A two-helix minibinder for the bacterial transcriptional regulator MraZ

The starting design is a 72-residue minibinder that lays two helices against MraZ.

Target sequence: MFAGRYEYSIDDKSRVSIPAKFREALGQSYDLRLILTNLDGCIVAYPYQEWLAIQDKVSSTGPIRKEARAFLRYFYSGASECPIDKLGRILIPQALKTDAHIQKNVVIIGVGKKIEVWAKEKWEELVRLATADPDQIADIVSELGL

Starting binder sequence: SLLEALRARNQRLIDEQMNKFLAVLDQIDALDEKYGEDDPEVKAFFERDMKETFETWKEVMDKAEAEERAAQ

Structure prediction before any mutation:
Amino acid sequence: MFAGRYEYSIDDKSRVSIPAKFREALGQSYDLRLILTNLDGCIVAYPYQEWLAIQDKVSSTGPIRKEARAFLRYFYSGASECPIDKLGRILIPQALKTDAHIQKNVVIIGVGKKIEVWAKEKWEELVRLATADPDQIADIVSELGL
Amino acid sequence: SLLEALRARNQRLIDEQMNKFLAVLDQIDALDEKYGEDDPEVKAFFERDMKETFETWKEVMDKAEAEERAAQ
């Protein structure tokens, strides 16, 4: 289970630290292999075991619509194994950074069974838009029992 | 270094498995055009070939990890 939000920078060799709390969760429930690809405007990182579960779901879905096949080409053609090194960092492929509009500053978040890496600017815009309507937020909070 | 060479070779092997997956999608496109959507044999072909591709992917990734760990 990954949760939390962390701000980091990508170094000159395209490496970024994975939060220590996320590395601990990986070691307890998974292993340190991560599969990275693009999804929803960010880089998504799956633990290896969760990646295997996704592939089981895809294989059991049967023939998918043409639009969904186009998405799968994008999703899988971007997939790369990015193992966590001895210093707790991963090397992010240039193509994934380009598609996610990542240059230097990132926000790394835990979202249940996956980790997301956002360009800081895009994350801030997403948060701004998501919280722009206080009445809508209040309704959602009430509906969810928060 | 030996570790860097192993990682580069293993990445190429992993990329080959991804290309096989993409080729299965191309085959499904052709079968859909020929037989139409929702044909049971197209569904069975998709499930079988996707499963085989992903099982091979798993084997390549597990072997790569074991080799690279031993080289560290």

On binder helix 1, Met18, Phe21, Leu22 and Leu25 cover the target helix bearing Leu72, Arg73, Tyr76 and Ser77, while Asp26, Asp29 and Asp32 form salt bridges with the target's Arg69 and Arg73 pair. Helix 2 runs from the target's Pro63 loop, past its Trp51 and Tyr48, to its strand residue Arg33. Nothing here was measured: all structures and effects on binding are model predictions.

1. The first variant combines Ile14Phe in helix 1 with Glu65Tyr in helix 2. Ile14 has no consistent partner, and Glu65 lies against target Arg33. Predicted binding is far stronger, and this becomes the current lead. Phe14 reaches target Ile35, Trp51, Ala79, Ser80 and Glu81, while Tyr65 meets target Arg33 and Tyr48 and hydrogen-bonds to Glu81. Both rings probably bury previously exposed surface, though this comparison cannot divide the credit.

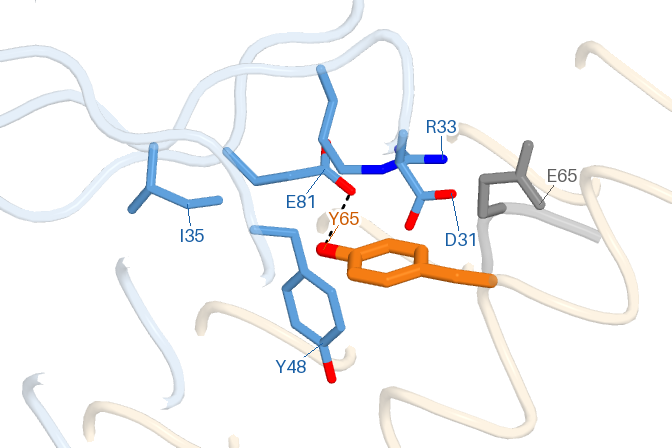
Glu65Tyr near target Arg33, Tyr48 and Glu81, with the old side chain gray, the new one orange and target residues blue. Throughout, dashed lines are the polar contacts of just the one model drawn; the discussion ignores those that don't recur across predictions.

2. Lys51Arg and Arg69Leu both alter helix 2, where Lys51 grazes target Ser59 and the binder's Arg69 pairs with target Asp31. The variant scores about level with the current lead and is set aside. Arg51 gains a salt bridge to target Asp56 and hydrogen bonds to that residue's backbone and to Ser60, but Leu69 loses touch with the target. The gain and loss may cancel, or both may matter little.

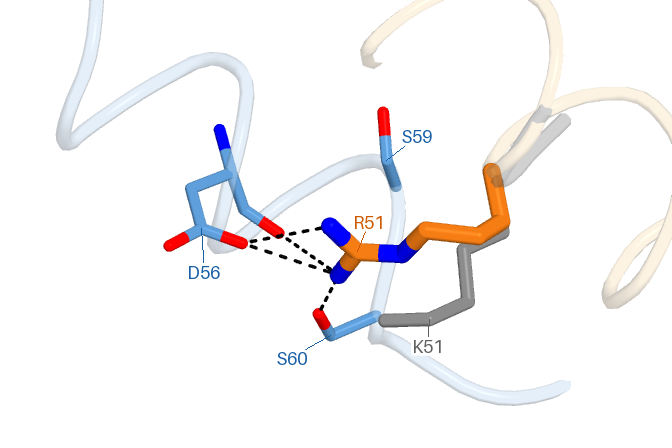
Lys51Arg beside target Asp56, Ser59 and Ser60.

3. Met18Lys replaces a helix 1 residue resting on target Ala79. The mutation is predicted to improve binding and is carried forward. Lys18 extends along target Tyr76, Ser77 and Ala79, hydrogen-bonding to the backbones of the last two. Lysine plausibly suits this helix end because its hydrocarbon stem can pack while its amino group reaches free carbonyls. Binder Phe54 and Trp57 also gain contacts, so the benefit may be partly indirect.

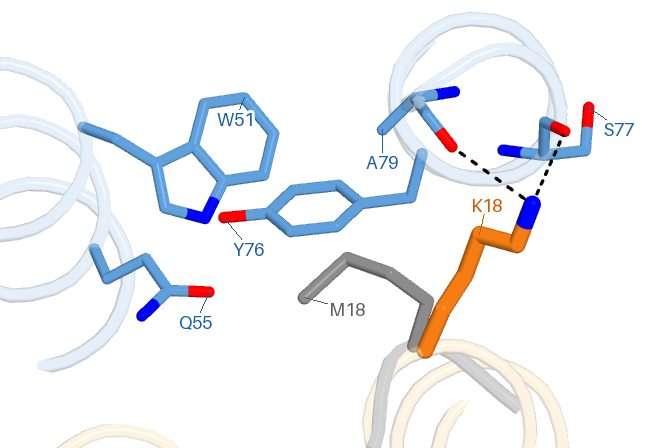
Met18Lys with target Tyr76, Ser77 and Ala79.

4. Leu25Tyr changes a helix 1 side chain that sits against target Leu72 and Arg73. Predicted binding is weaker, so leucine stays. Tyr25 lies on target Arg69 and Leu72 and has a backbone hydrogen bond with Arg73, while binder Met50 loses target Ser59. The larger ring may fit poorly enough to shift the binder's seating.

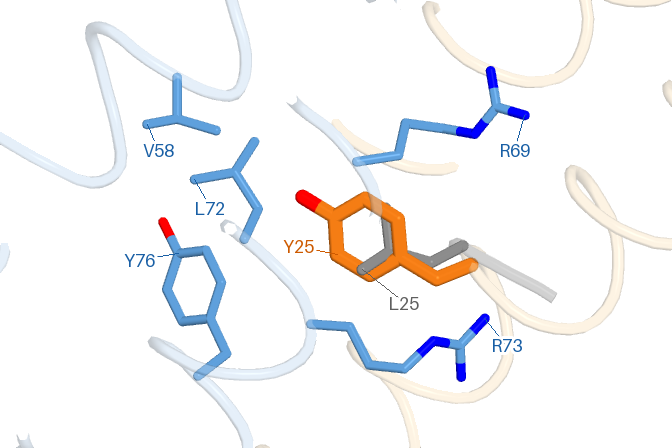
Leu25Tyr among target Arg69, Leu72 and Arg73.

5. Arg7Lys is paired with Asp62Asn. In helix 1, Arg7 touches target Pro83, and in helix 2, Asp62 hydrogen-bonds to target Tyr48. Predicted binding is essentially unchanged, and neither mutation is kept. Lys7 leaves Pro83, which binder Gln11 now touches, and Asn62 preserves the bond to Tyr48. That bond apparently does not need a negative charge.

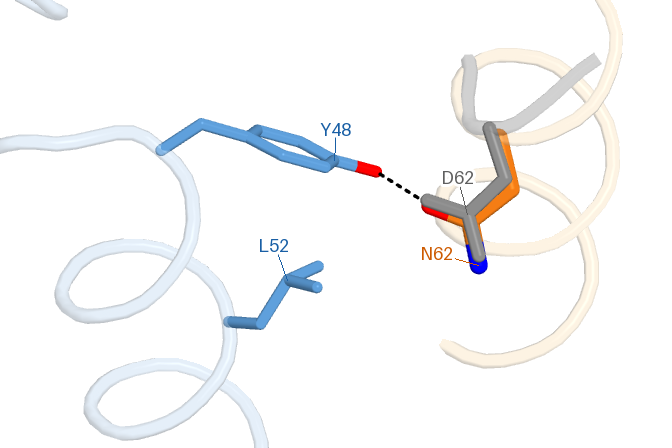
Asp62Asn near target Tyr48 and Leu52.

6. Lys18Gly and Asp32Glu both fall in helix 1. Lys18 lies along target Tyr76, Ser77 and Ala79, and Asp32 pairs with target Arg69. The variant roughly ties by the score, leaving the current lead in place. Glu32 keeps the salt bridge, Gly18 makes no lasting contact, and binder Phe21 gains target Leu72. The contacts do not explain why losing lysine is tolerated; either something compensates or its hydrogen bonds contribute less than they seemed to.

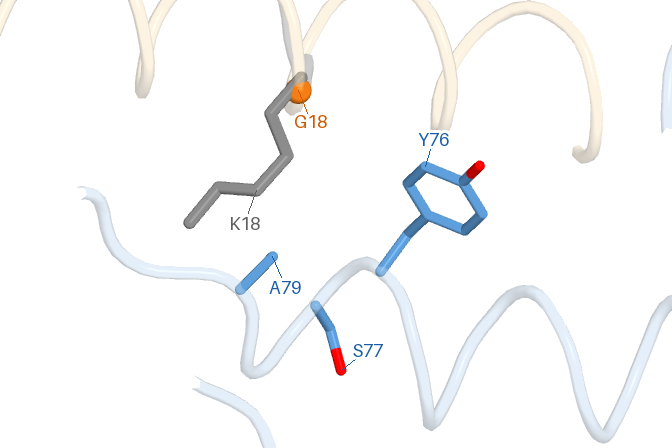
Lys18Gly opposite target Tyr76, Ser77 and Ala79.

7. Gln11Trp in helix 1 accompanies Trp57Val in helix 2. Gln11 touches target Glu81, and Trp57 spans target Trp51, Gln55 and Tyr76. Together they are predicted to diminish binding greatly, and both are dropped. Trp11 stays on Glu81 and bonds to its backbone, but Val57 reaches none of the old partners. Losing a large ring between two target aromatics is the likely cause, although neither mutation is tested alone.

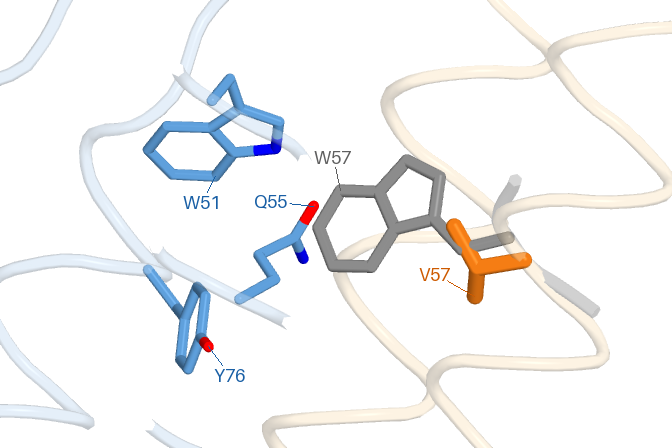
Trp57Val with target Trp51, Gln55 and Tyr76.

8. Phe14Ile restores the starting residue where the ring contacts target Ile35, Trp51, Ala79, Ser80 and Glu81. This variant scores far below the current lead, which keeps phenylalanine. Ile14 holds only Glu81, and binder Arg7, Lys18 and Leu22 each lose a contact. The single mutation isolates the importance of Phe14: a shorter, branched side chain probably cannot fill this patch or steady the surrounding helix.

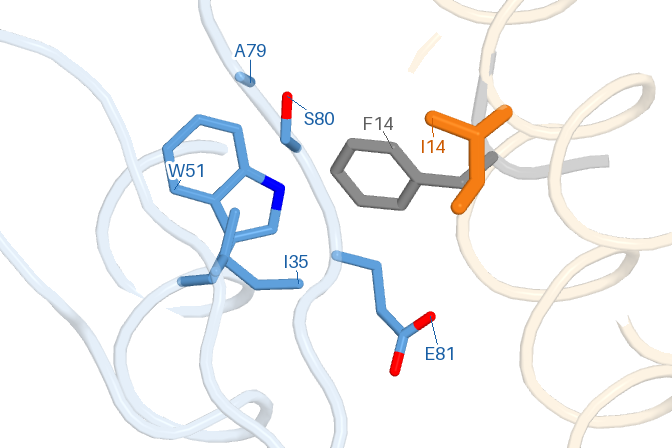
Phe14Ile against target Ile35, Trp51, Ala79, Ser80 and Glu81.

9. Phe21Trp and Asp62Phe enlarge one residue on each helix. Phe21 leans on target Tyr76, and Asp62 hydrogen-bonds to target Tyr48. The pair is predicted to impair binding and is not retained. Trp21 adds target Val58 and Leu72, but Phe62 finds no stable partner, and binder Met61 also parts from Tyr48. The losses around Tyr48 may outweigh the gains, or tryptophan may itself be too bulky.

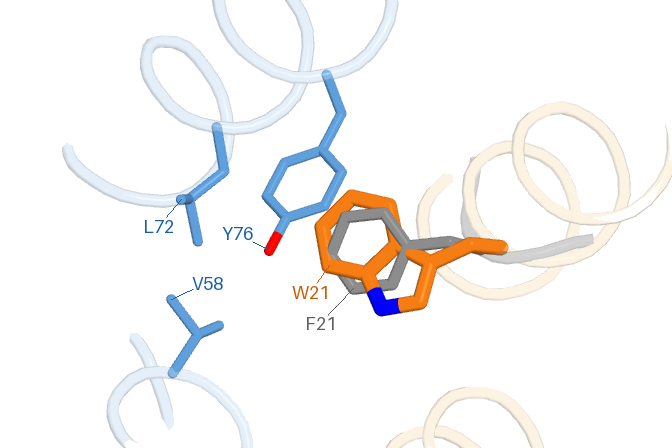
Phe21Trp near target Val58, Leu72 and Tyr76.

10. Phe14Leu comes with Glu68Ala. Phe14 occupies the patch around target Ile35 and Trp51, while Glu68, late in helix 2, forms a salt bridge with target Arg33. The variant is far inferior by the score and is discarded. Leu14 touches only target Ser80, and Ala68 is out of contact. The missing bridge may contribute, but the resemblance to Phe14Ile suggests that hydrophobicity alone cannot replace the ring.

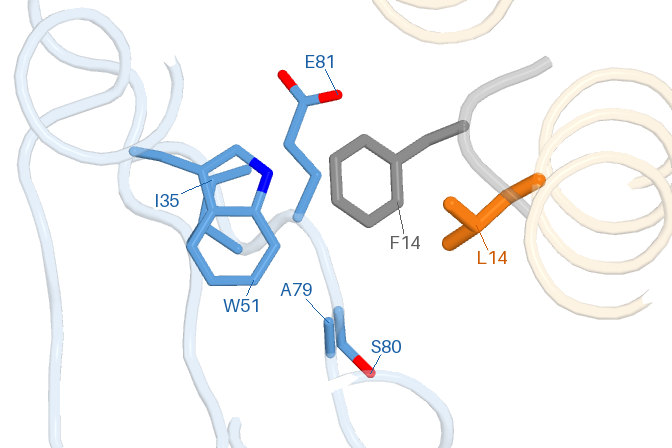
Phe14Leu beside target Ile35, Trp51 and Ser80.

11. Arg7Lys now appears alone, changing the helix 1 residue that meets target Pro83. Predicted binding hardly moves, and arginine remains. Lys7 again has no persistent contact, which suggests that this interaction at the edge of the interface contributes little.

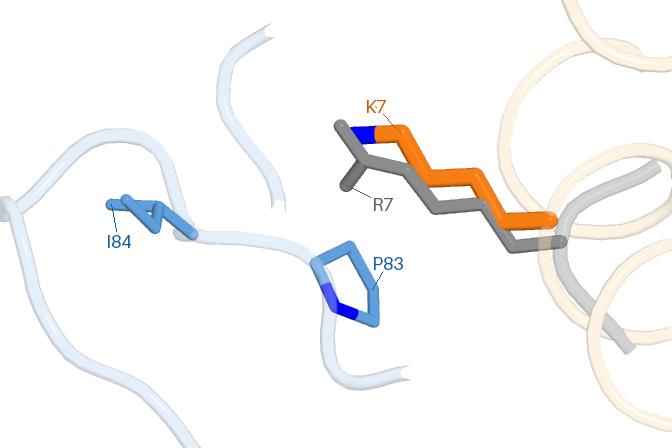
Arg7Lys near target Pro83 and Ile84.

12. Gln11Arg is combined with Phe54His. Gln11 rests on target Glu81, and Phe54, midway along helix 2, contacts target Gln55, Val58, Ser59 and Tyr76. The variant scores on a par with the current lead, which stands. Arg11 only brushes Glu81, while His54 lies against target Gln55, Asp56 and Ser59. This partly polar surface seems able to accept a smaller, more polar ring.

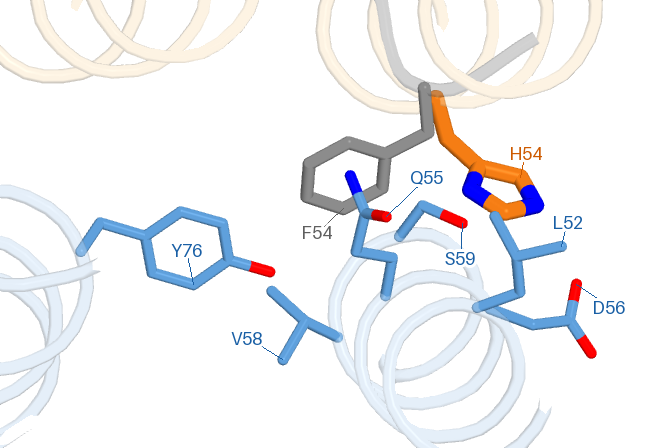
Phe54His among target Gln55, Asp56, Val58, Ser59 and Tyr76.

13. Phe46Asn and Met50Val change neighboring turns of helix 2. Both original residues touch target Ile64, and Met50 also reaches target Ser59. The mutations are predicted to boost binding, and both enter the current lead. Asn46 meets target Pro63 and hydrogen-bonds to the Ile64 backbone, Val50 keeps methionine's partners, and binder Glu47 gains Pro63. A small amide may suit the loop's exposed backbone better than a phenyl ring, but valine's share is unresolved.

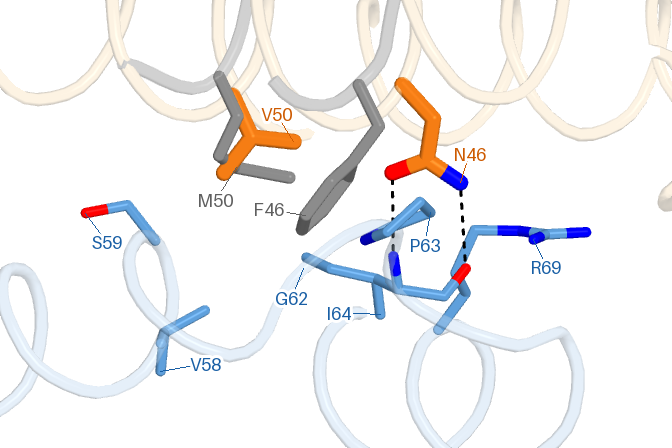
Phe46Asn and Met50Val alongside target Ser59, Pro63 and Ile64.

14. Lys18Val and Leu25Glu both alter helix 1. Lys18 contacts target Tyr76, Ser77 and Ala79, and Leu25 now covers target Arg69, Leu72 and Arg73. Predicted binding is weaker, so neither is adopted. Val18 barely reaches its neighbors, and Glu25 gains a salt bridge to Arg73 but gives up Leu72. Since a variant with glycine at 18 was tolerated, placing a charge at the hydrophobic site 25 is the likelier problem, though this is not isolated.

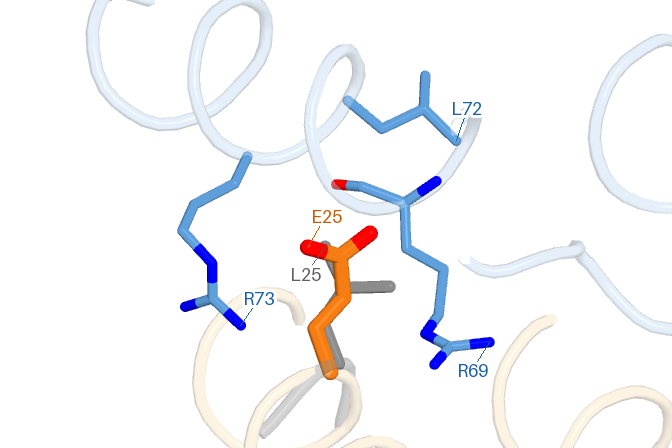
Leu25Glu with target Arg69, Leu72 and Arg73.

15. Phe54His is tried alone, at the site bordered by target Gln55, Val58, Ser59 and Tyr76. There is no clear change in predicted binding, and phenylalanine is retained. His54 keeps these partners, with hydrogen bonds to Ser59, Tyr76 and the Gln55 backbone. The new bonds may only repay the cost of removing a polar ring from water.

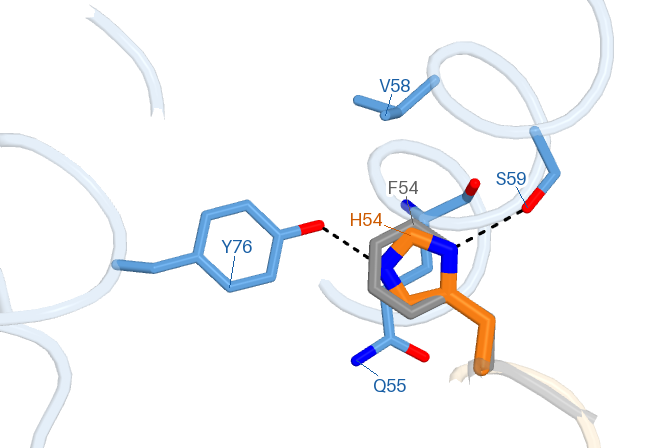
Phe54His beside target Gln55, Val58, Ser59 and Tyr76.

16. Asp15Gln and Lys43Gln remove a charge from each helix. Asp15 skims target Ala79, and Lys43 rests against target Pro63. The variant scores much like the current lead and is not taken forward. Gln15 remains marginal and Gln43 still meets Pro63, so neither charge appears important.

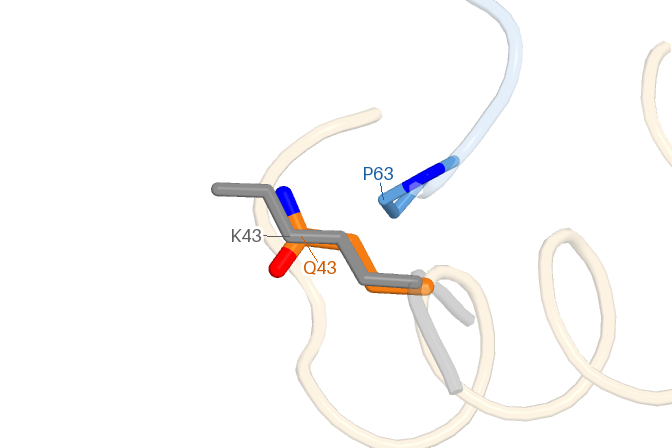
Lys43Gln next to target Pro63.

The best design overall is variant 13, which carries Ile14Phe, Met18Lys, Phe46Asn, Met50Val and Glu65Tyr. It scores far above the start, and its interface is modelled with confidence.

Final binder sequence: SLLEALRARNQRLFDEQKNKFLAVLDQIDALDEKYGEDDPEVKAFNERDVKETFETWKEVMDKAYAEERAAQ

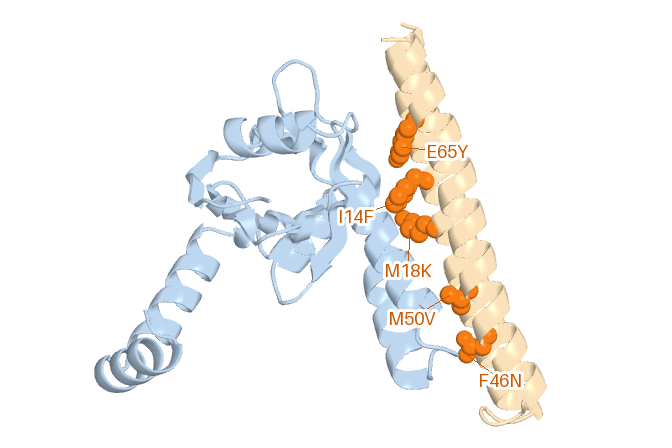
The final complex, with the target pale blue, the binder pale orange and side chains that differ from the start as orange spheres.

The predictions most clearly favor an aromatic ring at binder position 14, covering the target patch of Ile35, Trp51 and Ala79 through Glu81. They also favor leucine at 25 against target Leu72, and lysine over methionine at 18, although glycine there is tolerated alongside Asp32Glu. Paired mutations give less direct support to Trp57 against target Trp51 and Tyr76, Tyr65 near target Arg33 and Tyr48, and Asn46 with Val50 along the target's Ile64 loop. At 62, either aspartate or asparagine supplies a hydrogen bond to target Tyr48. Acidic binder residues 26, 29 and 32 complement target Arg69 and Arg73, though no variant removes their charges.

Binder position 54 accepts phenylalanine or histidine, and positions 7, 15 and 43 tolerate the polar replacements tried. The predictions argue against isoleucine or leucine at 14 and tyrosine at 25. With less certainty, they also disfavor glutamate at 25, a small residue at 57, and the combination of Trp21 with Phe62.